# Side-chain recognition between a minibinder and GABARAPL1

An arginine projects from a helix of gamma-aminobutyric acid receptor-associated protein-like 1 (GABARAPL1), a ubiquitin-like protein involved in autophagy. It shares the binding site with an exposed strand edge, hydrophobic side chains and several lysines. The partner examined here is a minibinder of 66 residues.

Target sequence: MKFQYKEDHPFEYRKKEGEKIRKKYPDRVPVIVEKAPKARVPDLDKRKYLVPSDLTVGQFYFLIRKRIHLRPEDALFFFVNNTIPPTSATMGQLYEDNREEDYFLYVAYSDESVYGK

Starting binder sequence: MDEEARKLSQRLAREFILEFIENGNEDALDFVIIFRVIYVDENGELWYVYVDVERHSFEFILQRAN

The two are predicted to dock like this:
């Protein structure tokens, strides 16, 4: 999956920040959230999030919907490693299973249930 | 519940920001920080209040204790 954050920031910069944040805030996980390519939903004004490890994916999904001002009837899907994560998982578990070598979890969102469509 | 909870969340968001600054946590302010706070209403019901510190906003998710 493509993330503008990786294009804008070198790996060493991202890793240094991710490691520092994980050490300083061990009960939270750093997450990059970006709109998927071709998605017809608003961009987020901020890409970088620090969330409680015990927050569920479903709860984070709800918060992102509110932040991009979606109506209740508007569809939204998360993608992590090209897969829709289960809403009952915690962000901490999702992070442990899917964080990248820079110590960030990368989440894309879209109005379509297939990434990039 | 919405008025009191909204005022509480705004106050908590302000307090969390000040605490972060006092504790030398300026580097975390580059992130959007999400806090989960427990609010007990007049009837004893528990609510989770998620506070988006950057926007000084909150969202309620009703959830029972226990």
């Amino acid at each position: 999956m493509k993330f503008q954050y990786k294009e804008d920031h070198p790996f060493e910069y991202r890793k240094k920040e991710g490691e520092k944040i994980r050490k300083k805030y061990p009960d939270r996980v750093p997450v990059i959230v970006e709109k998927a390519p071709k998605a017809r939903v608003p961009d987020l004004d901020k890409r970088k999030y620090l969330v409680p490890s015990d927050l569920t994916v479903g709860q984070f999904y709800f918060l992102i919907r509110k932040r991009i001002h979606l109506r209740p009837e508007d569809a939204l899907f998360f993608f992590v490693n090209n897969t829709i994560p289960p809403t009952s998982a915690t962000m901490g578990q999702l992070y442990e299973d899917n964080r990248e070598e820079d110590y960030f979890l990368y989440v894309a969102y879209s109005d379509e249930s297939v990434y990039g469509k | 519940m919405d008025e009191e909870a909204r005022k509480l969340s705004q106050r908590l968001a302000r307090e969390f920001i000040l605490e972060f600054i006092e504790n030398g946590n300026e580097d975390a302010l580059d992130f959007v920080i999400i806090f989960r706070v427990i609010y007990v209403d007049e009837n004893g019901e528990l609510w989770y209040v998620y506070v988006d510190v950057e926007r000084h906003s909150f969202e309620f998710i009703l959830q029972r204790a226990n």

Every structure and outcome below comes from computational prediction, and none has been measured in a laboratory.

In the starting complex, binder Val32 and Ile34 pair their backbone with the target strand carrying Lys48 and Leu50. Binder Phe31 nestles among target residues that include Ile21, Pro30, Leu50 and Phe104. The target's arginine, Arg67, meets binder Val32, Asp52, Glu54 and Arg55. Each mutant is made from the best design so far and compared with it, and the replaced residue always belongs to the binder.

## 1. Phenylalanine in place of Tyr50

Tyr50, on the binder's second strand, rests against target Leu55, Gln59 and Leu63. The phenylalanine mutant, modelled against the target, shows essentially no change in predicted affinity. Its ring keeps the same neighbours, which suggests that the hydroxyl adds little here. Tyrosine stays.

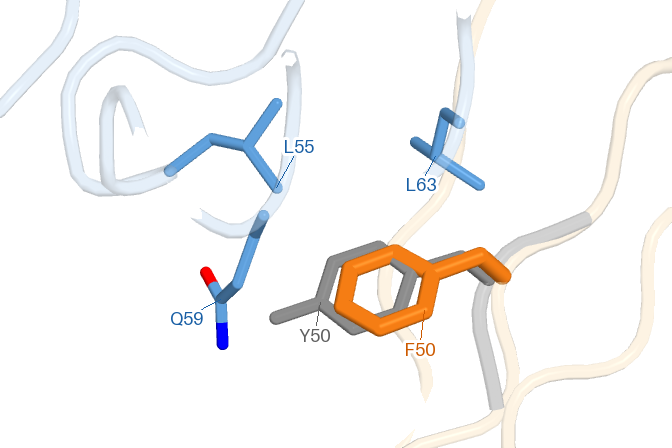
Phenylalanine (orange) in place of binder Tyr50 (gray), with target Leu55, Gln59 and Leu63 in blue. Throughout, dashed lines are the polar contacts of just the one model drawn; the text counts only contacts that most of the models share.

## 2. Leucine in place of Asp52

Asp52, further along the second strand, forms a salt bridge with target Arg67. Leucine in its place leaves the design a far stronger binder in the prediction, and this mutant becomes the best design so far.

The leucine only grazes target Leu63 and Arg67, but binder Glu59 now pairs with that arginine and binder Ile34 reaches target Phe60. A likely explanation is that a carboxylate is costly to strip of water beside a hydrophobic patch, while leucine suits both that environment and a strand backbone.

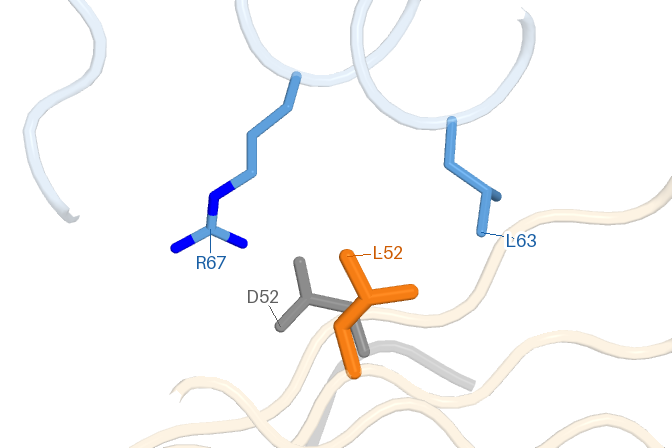
Leucine in place of binder Asp52, with target Leu63 and Arg67.

## 3. Glutamine in place of Glu59

Glu59, on the third strand, now holds a salt bridge to target Arg67. Carrying glutamine there, the binder is predicted to bind much like the best design so far. The amide forms a hydrogen bond with the same arginine, and binder Tyr50 gains one to target Gln59. A neutral polar partner appears sufficient, but glutamate is retained.

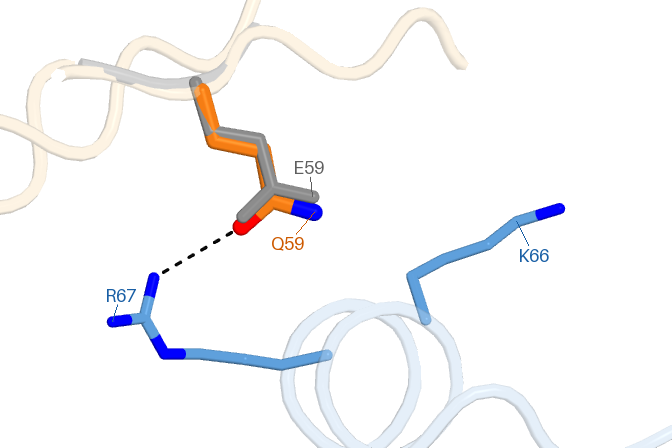
Glutamine in place of binder Glu59, with target Lys66 and Arg67.

## 4. Tryptophan in place of Ile34

Ile34, on the first strand, makes backbone hydrogen bonds with target Arg28 and Leu50 and sets its side chain among target Val51, Pro52, Phe60 and Leu63. The tryptophan mutant shows a computed loss in affinity and is set aside.

The backbone bonds survive, and the indole gives up target Pro52 while reaching target Tyr49, Leu55 and Ile64. Nearby, binder Tyr50 loses its packing against target Gln59. The large ring probably crowds the pocket, so that touching more of the target does not amount to fitting it better.

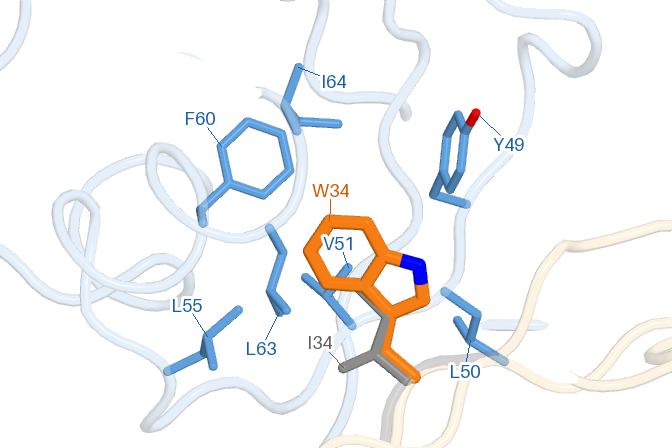
Tryptophan in place of binder Ile34, with target residues including Tyr49, Leu55, Phe60, Leu63 and Ile64.

## 5. Valine in place of Ile34

Valine shortens the same isoleucine by one carbon, within the pocket lined by target Val51, Pro52, Phe60 and Leu63. The replacement leaves an about equally good predicted binder. Valine preserves the backbone bonds and the contacts with target Val51 and Pro52, but falls short of Phe60 and Leu63. The pocket seems to tolerate a little empty space more readily than extra bulk. Isoleucine stays.

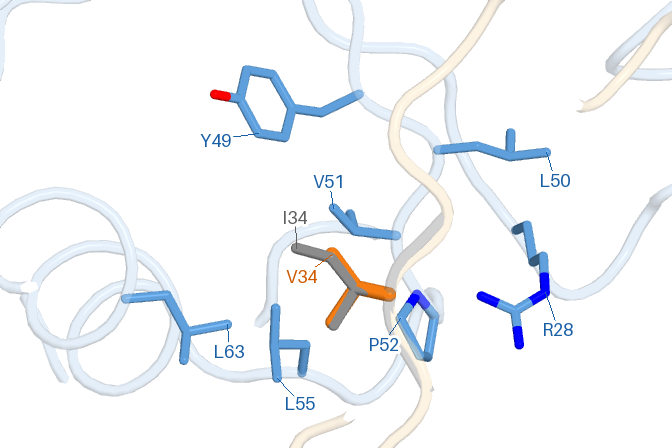
Valine in place of binder Ile34, with target residues including Arg28, Leu50, Val51, Pro52 and Leu63.

## 6. Proline in place of Asp27

Asp27, in the binder's second helix, forms salt bridges with target Lys20 and Lys24. With proline there, the binder is expected to bind worse than the best design so far, and aspartate is kept.

Proline finds no lasting contact with the target, and binder Asn25 and Ala28 no longer lie against target Tyr25. The loss may reflect both the missing polar side chain and a local backbone shift imposed by the proline ring.

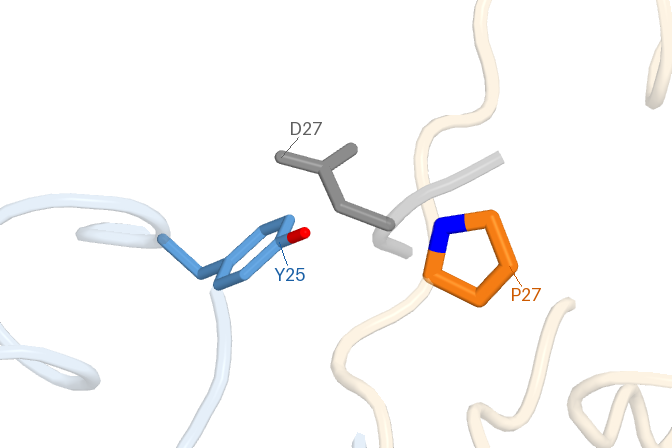
Proline in place of binder Asp27, with the earlier binder superimposed on the new pose and target Tyr25 drawn.

## 7. Valine in place of Ile61

Ile61, on the third strand, lies across target Phe62, Leu63 and Lys66. Assessed against the target, the valine mutant gives no appreciable change in computed affinity. It loses the lysine but still covers the two hydrophobic residues, which are presumably the useful part of this contact. The replacement is not carried forward.

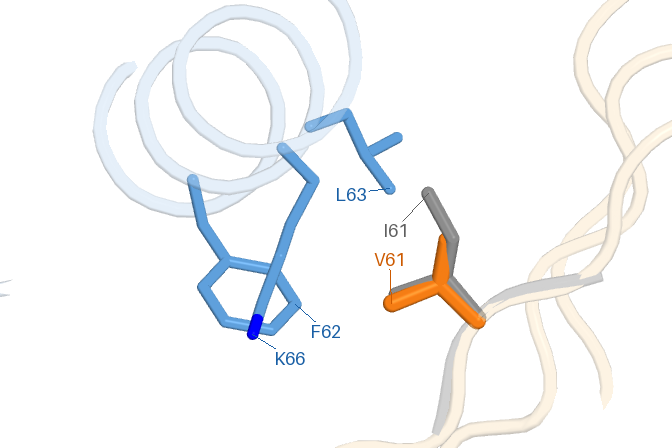
Valine in place of binder Ile61, with target Phe62, Leu63 and Lys66.

## 8. Tyrosine in place of Asp30

Asp30, in the second helix, is in only marginal contact with target Lys48. Tyrosine in its place makes a weaker binder in the model and is not adopted. The ring merely brushes target Glu17 and Lys48. The replacement probably gives up an attraction to the lysine without finding a hydrophobic surface in return.

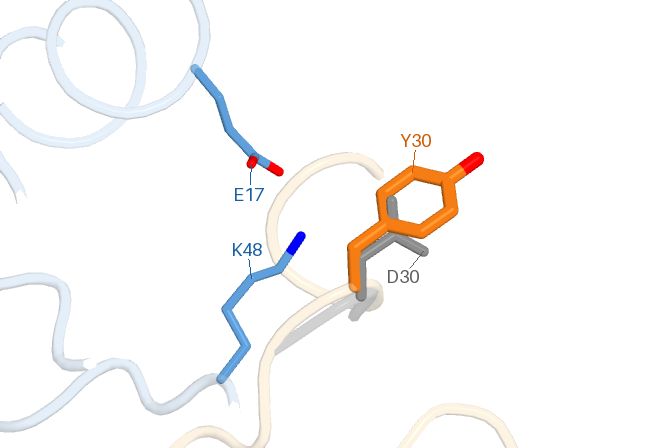
Tyrosine in place of binder Asp30, with target Glu17 and Lys48.

## 9. Lysine in place of Glu54

Glu54, on the second strand, leans on target Lys46 and forms a salt bridge with target Arg67. Carrying lysine instead, the binder is predicted to bind about as well as the best design so far.

The new side chain still meets target Lys46 and pairs with target Asp45, although it brings a positive charge near Arg67. With target charges of both signs close by, either binder charge plausibly earns a mixture of attraction and repulsion. Glutamate remains.

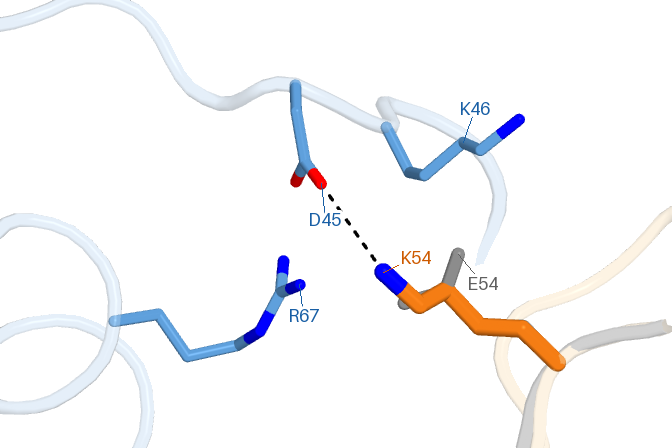
Lysine in place of binder Glu54, with target Asp45, Lys46 and Arg67.

## 10. Glutamate in place of Asp30

This replacement lengthens the acidic side chain that just reaches target Lys48. The mutant shows no real change in modelled affinity. Glutamate makes a salt bridge with that lysine but also approaches the negative charge of target Glu17, and the two effects may cancel. Aspartate stays.

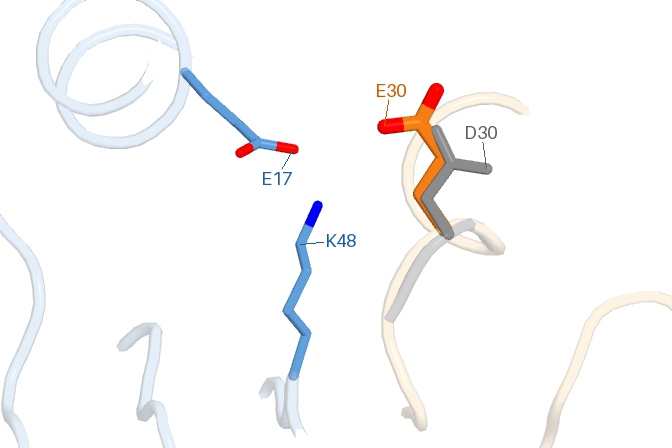
Glutamate in place of binder Asp30, with target Glu17 and Lys48.

## 11. Glutamine in place of Asp27

Glutamine removes the charge with which Asp27 engages target Lys20 and Lys24. It leaves the design, by prediction, an about equally good binder.

The amide hydrogen-bonds to target Lys20, while binder Asn25 loses its hydrogen bond to target Lys24 and its packing with target Tyr25. The salt bridges thus look dispensable, so proline's penalty more likely arose from its rigid backbone or its lack of a polar side chain. Aspartate is retained.

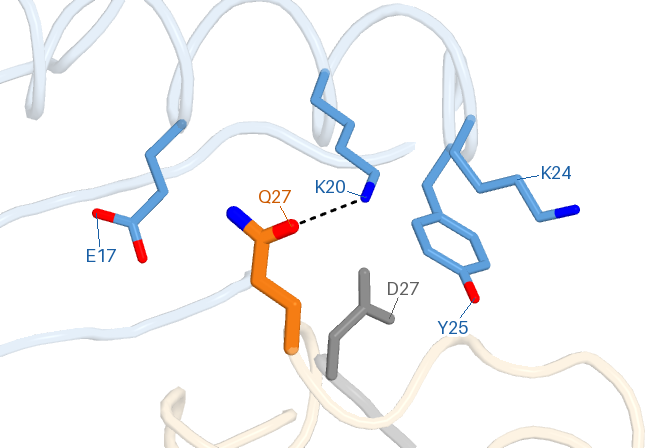
Glutamine in place of binder Asp27, with target Glu17, Lys20, Lys24 and Tyr25.

## 12. Serine in place of Asn25

Asn25, in the loop between the binder's helices, hydrogen-bonds to target Lys24 and Tyr25 and rests on that tyrosine. With serine there, the binder is expected to bind like the best design so far. Serine sits against target Lys24 and has a backbone hydrogen bond with target Tyr25, so either small polar residue seems able to serve. Asparagine stays.

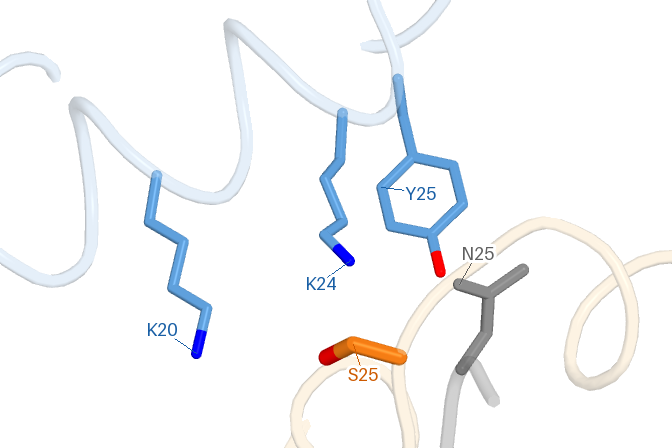
Serine in place of binder Asn25, with target Lys20, Lys24 and Tyr25.

## 13. Valine in place of Phe16

Phe16, in the first helix, has no persistent contact with the target. The valine mutant shows a gain in predicted affinity and becomes the best design so far.

Valine does not engage the target either, and packing is lost between binder Asn25 and target Tyr25 and between binder Arg36 and target Asp54. The contacts do not explain the gain, although an effect on the binder's own fold is possible.

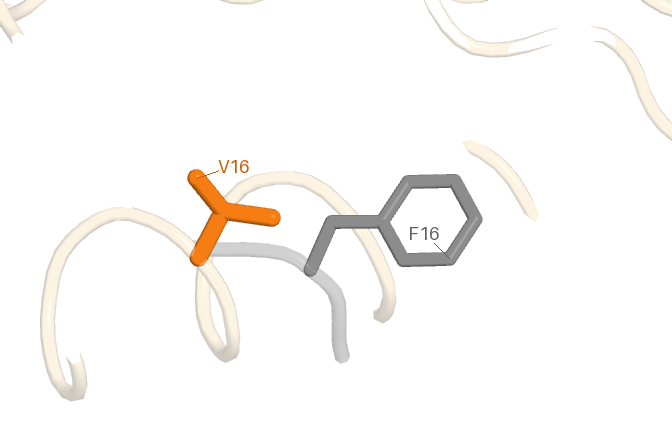
Valine in place of binder Phe16, with no target residue near enough to be drawn.

## 14. Aspartate in place of Leu52

Leu52 now lies against target Arg67, and aspartate restores the starting residue in the presence of binder Val16. The replacement leaves a far weaker predicted binder, so leucine is kept.

The salt bridge to target Arg67 returns, and binder Ile34 loses target Phe60. This mirrors the second mutant and strengthens the inference that a nonpolar residue here is worth more than the ion pair.

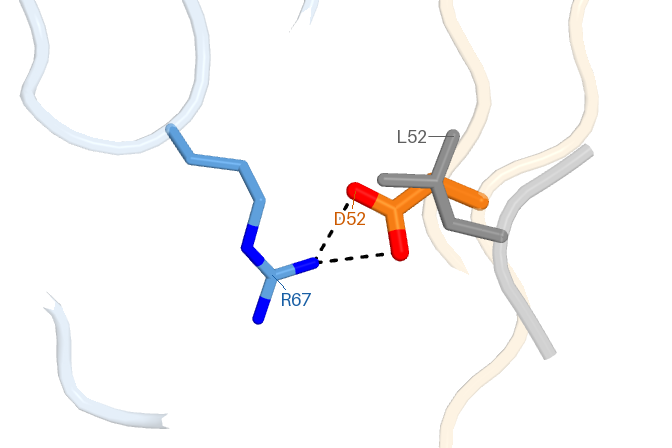
Aspartate in place of binder Leu52, with target Arg67.

## 15. Leucine in place of Phe35

Phe35, on the first strand, rests against target Arg28. Carrying leucine there, the binder is computed to bind better than the best design so far, and the replacement is carried forward.

Leucine itself only skims the arginine. Elsewhere, binder Phe20, Asn25 and Arg36 settle against target Leu50, Tyr25 and Asp54, respectively, while binder Ile34 loses target Val51. The smaller side chain may allow the surrounding interface to seat more closely.

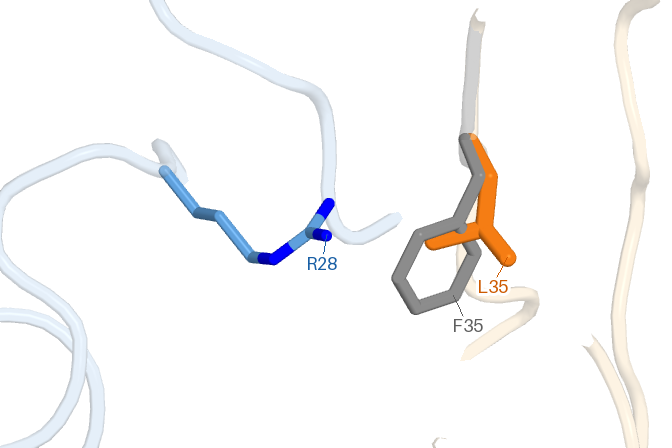
Leucine in place of binder Phe35, with target Arg28.

## 16. Tryptophan in place of Leu62

Leu62, on the binder's third strand, makes glancing contact with target Phe62. The tryptophan mutant shows a large loss in predicted affinity and is set aside.

The indole has the same slight contact. Binder Phe20 leaves target Leu50 as binder Ile33 meets it, and binder Asp30 nears the like charge of target Glu17. These shifts hardly account for so large a loss; the bulky ring may disturb the binder's own packing.

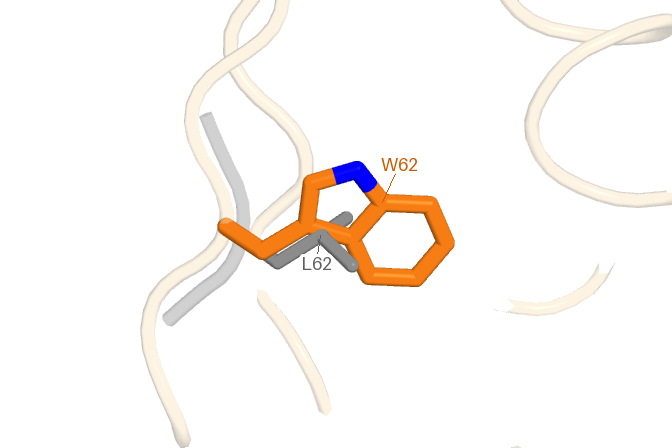
Tryptophan in place of binder Leu62, with no target residue close enough to appear.

## 17. Leucine in place of Phe20

Phe20, in the first helix, touches target Tyr25 and Leu50. Leucine in its place leaves a binder of about equal modelled strength. It keeps the contact with the tyrosine, while binder Ile33 takes up the one with target Leu50, which may compensate for the smaller side chain. Phenylalanine stays.

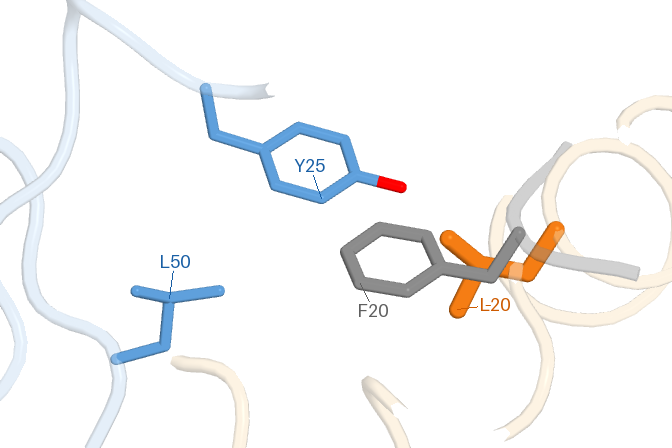
Leucine in place of binder Phe20, with target Tyr25 and Leu50.

## The resulting design

The best design overall is mutant 15, which combines leucine in place of Asp52, valine in place of Phe16 and leucine in place of Phe35. It is predicted to bind far better than the starting design, and its interface is modelled with confidence.

Final binder sequence: MDEEARKLSQRLAREVILEFIENGNEDALDFVIILRVIYVDENGELWYVYVLVERHSFEFILQRAN

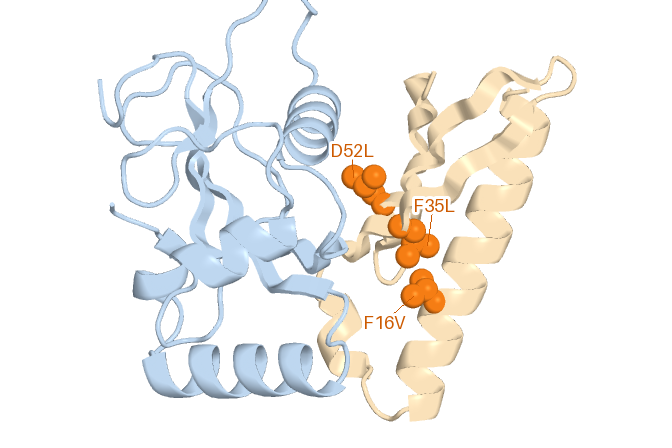
The whole final complex, with the target in pale blue, the binder in pale orange and the side chains that differ from the start as orange spheres.

## What the target asks of a binder

The predictions favor a binder strand that pairs with target Lys48 and Leu50 through positions 32 and 34, with hydrophobic anchors on either side. Binder Phe31 is one anchor, judging from its contacts, although no mutant tests it. Position 34 is the other, where isoleucine or valine suits and tryptophan does not. An aromatic ring at binder position 50 and a branched aliphatic residue at 61 cover the target helix around Phe62 and Leu63. The clearest preference is for leucine over aspartate at binder position 52, even at the cost of a salt bridge to target Arg67.

The polar rim is more permissive. The binder can carry asparagine or serine at 25, aspartate or glutamine at 27, either acid at 30, either charge at 54, and glutamate or glutamine at 59. Beyond the anchors, the predictions favor valine at 16 and leucine at 35 over phenylalanine, and accept phenylalanine or leucine at 20. They disfavor proline at 27, tyrosine at 30 and, especially, tryptophan at 62.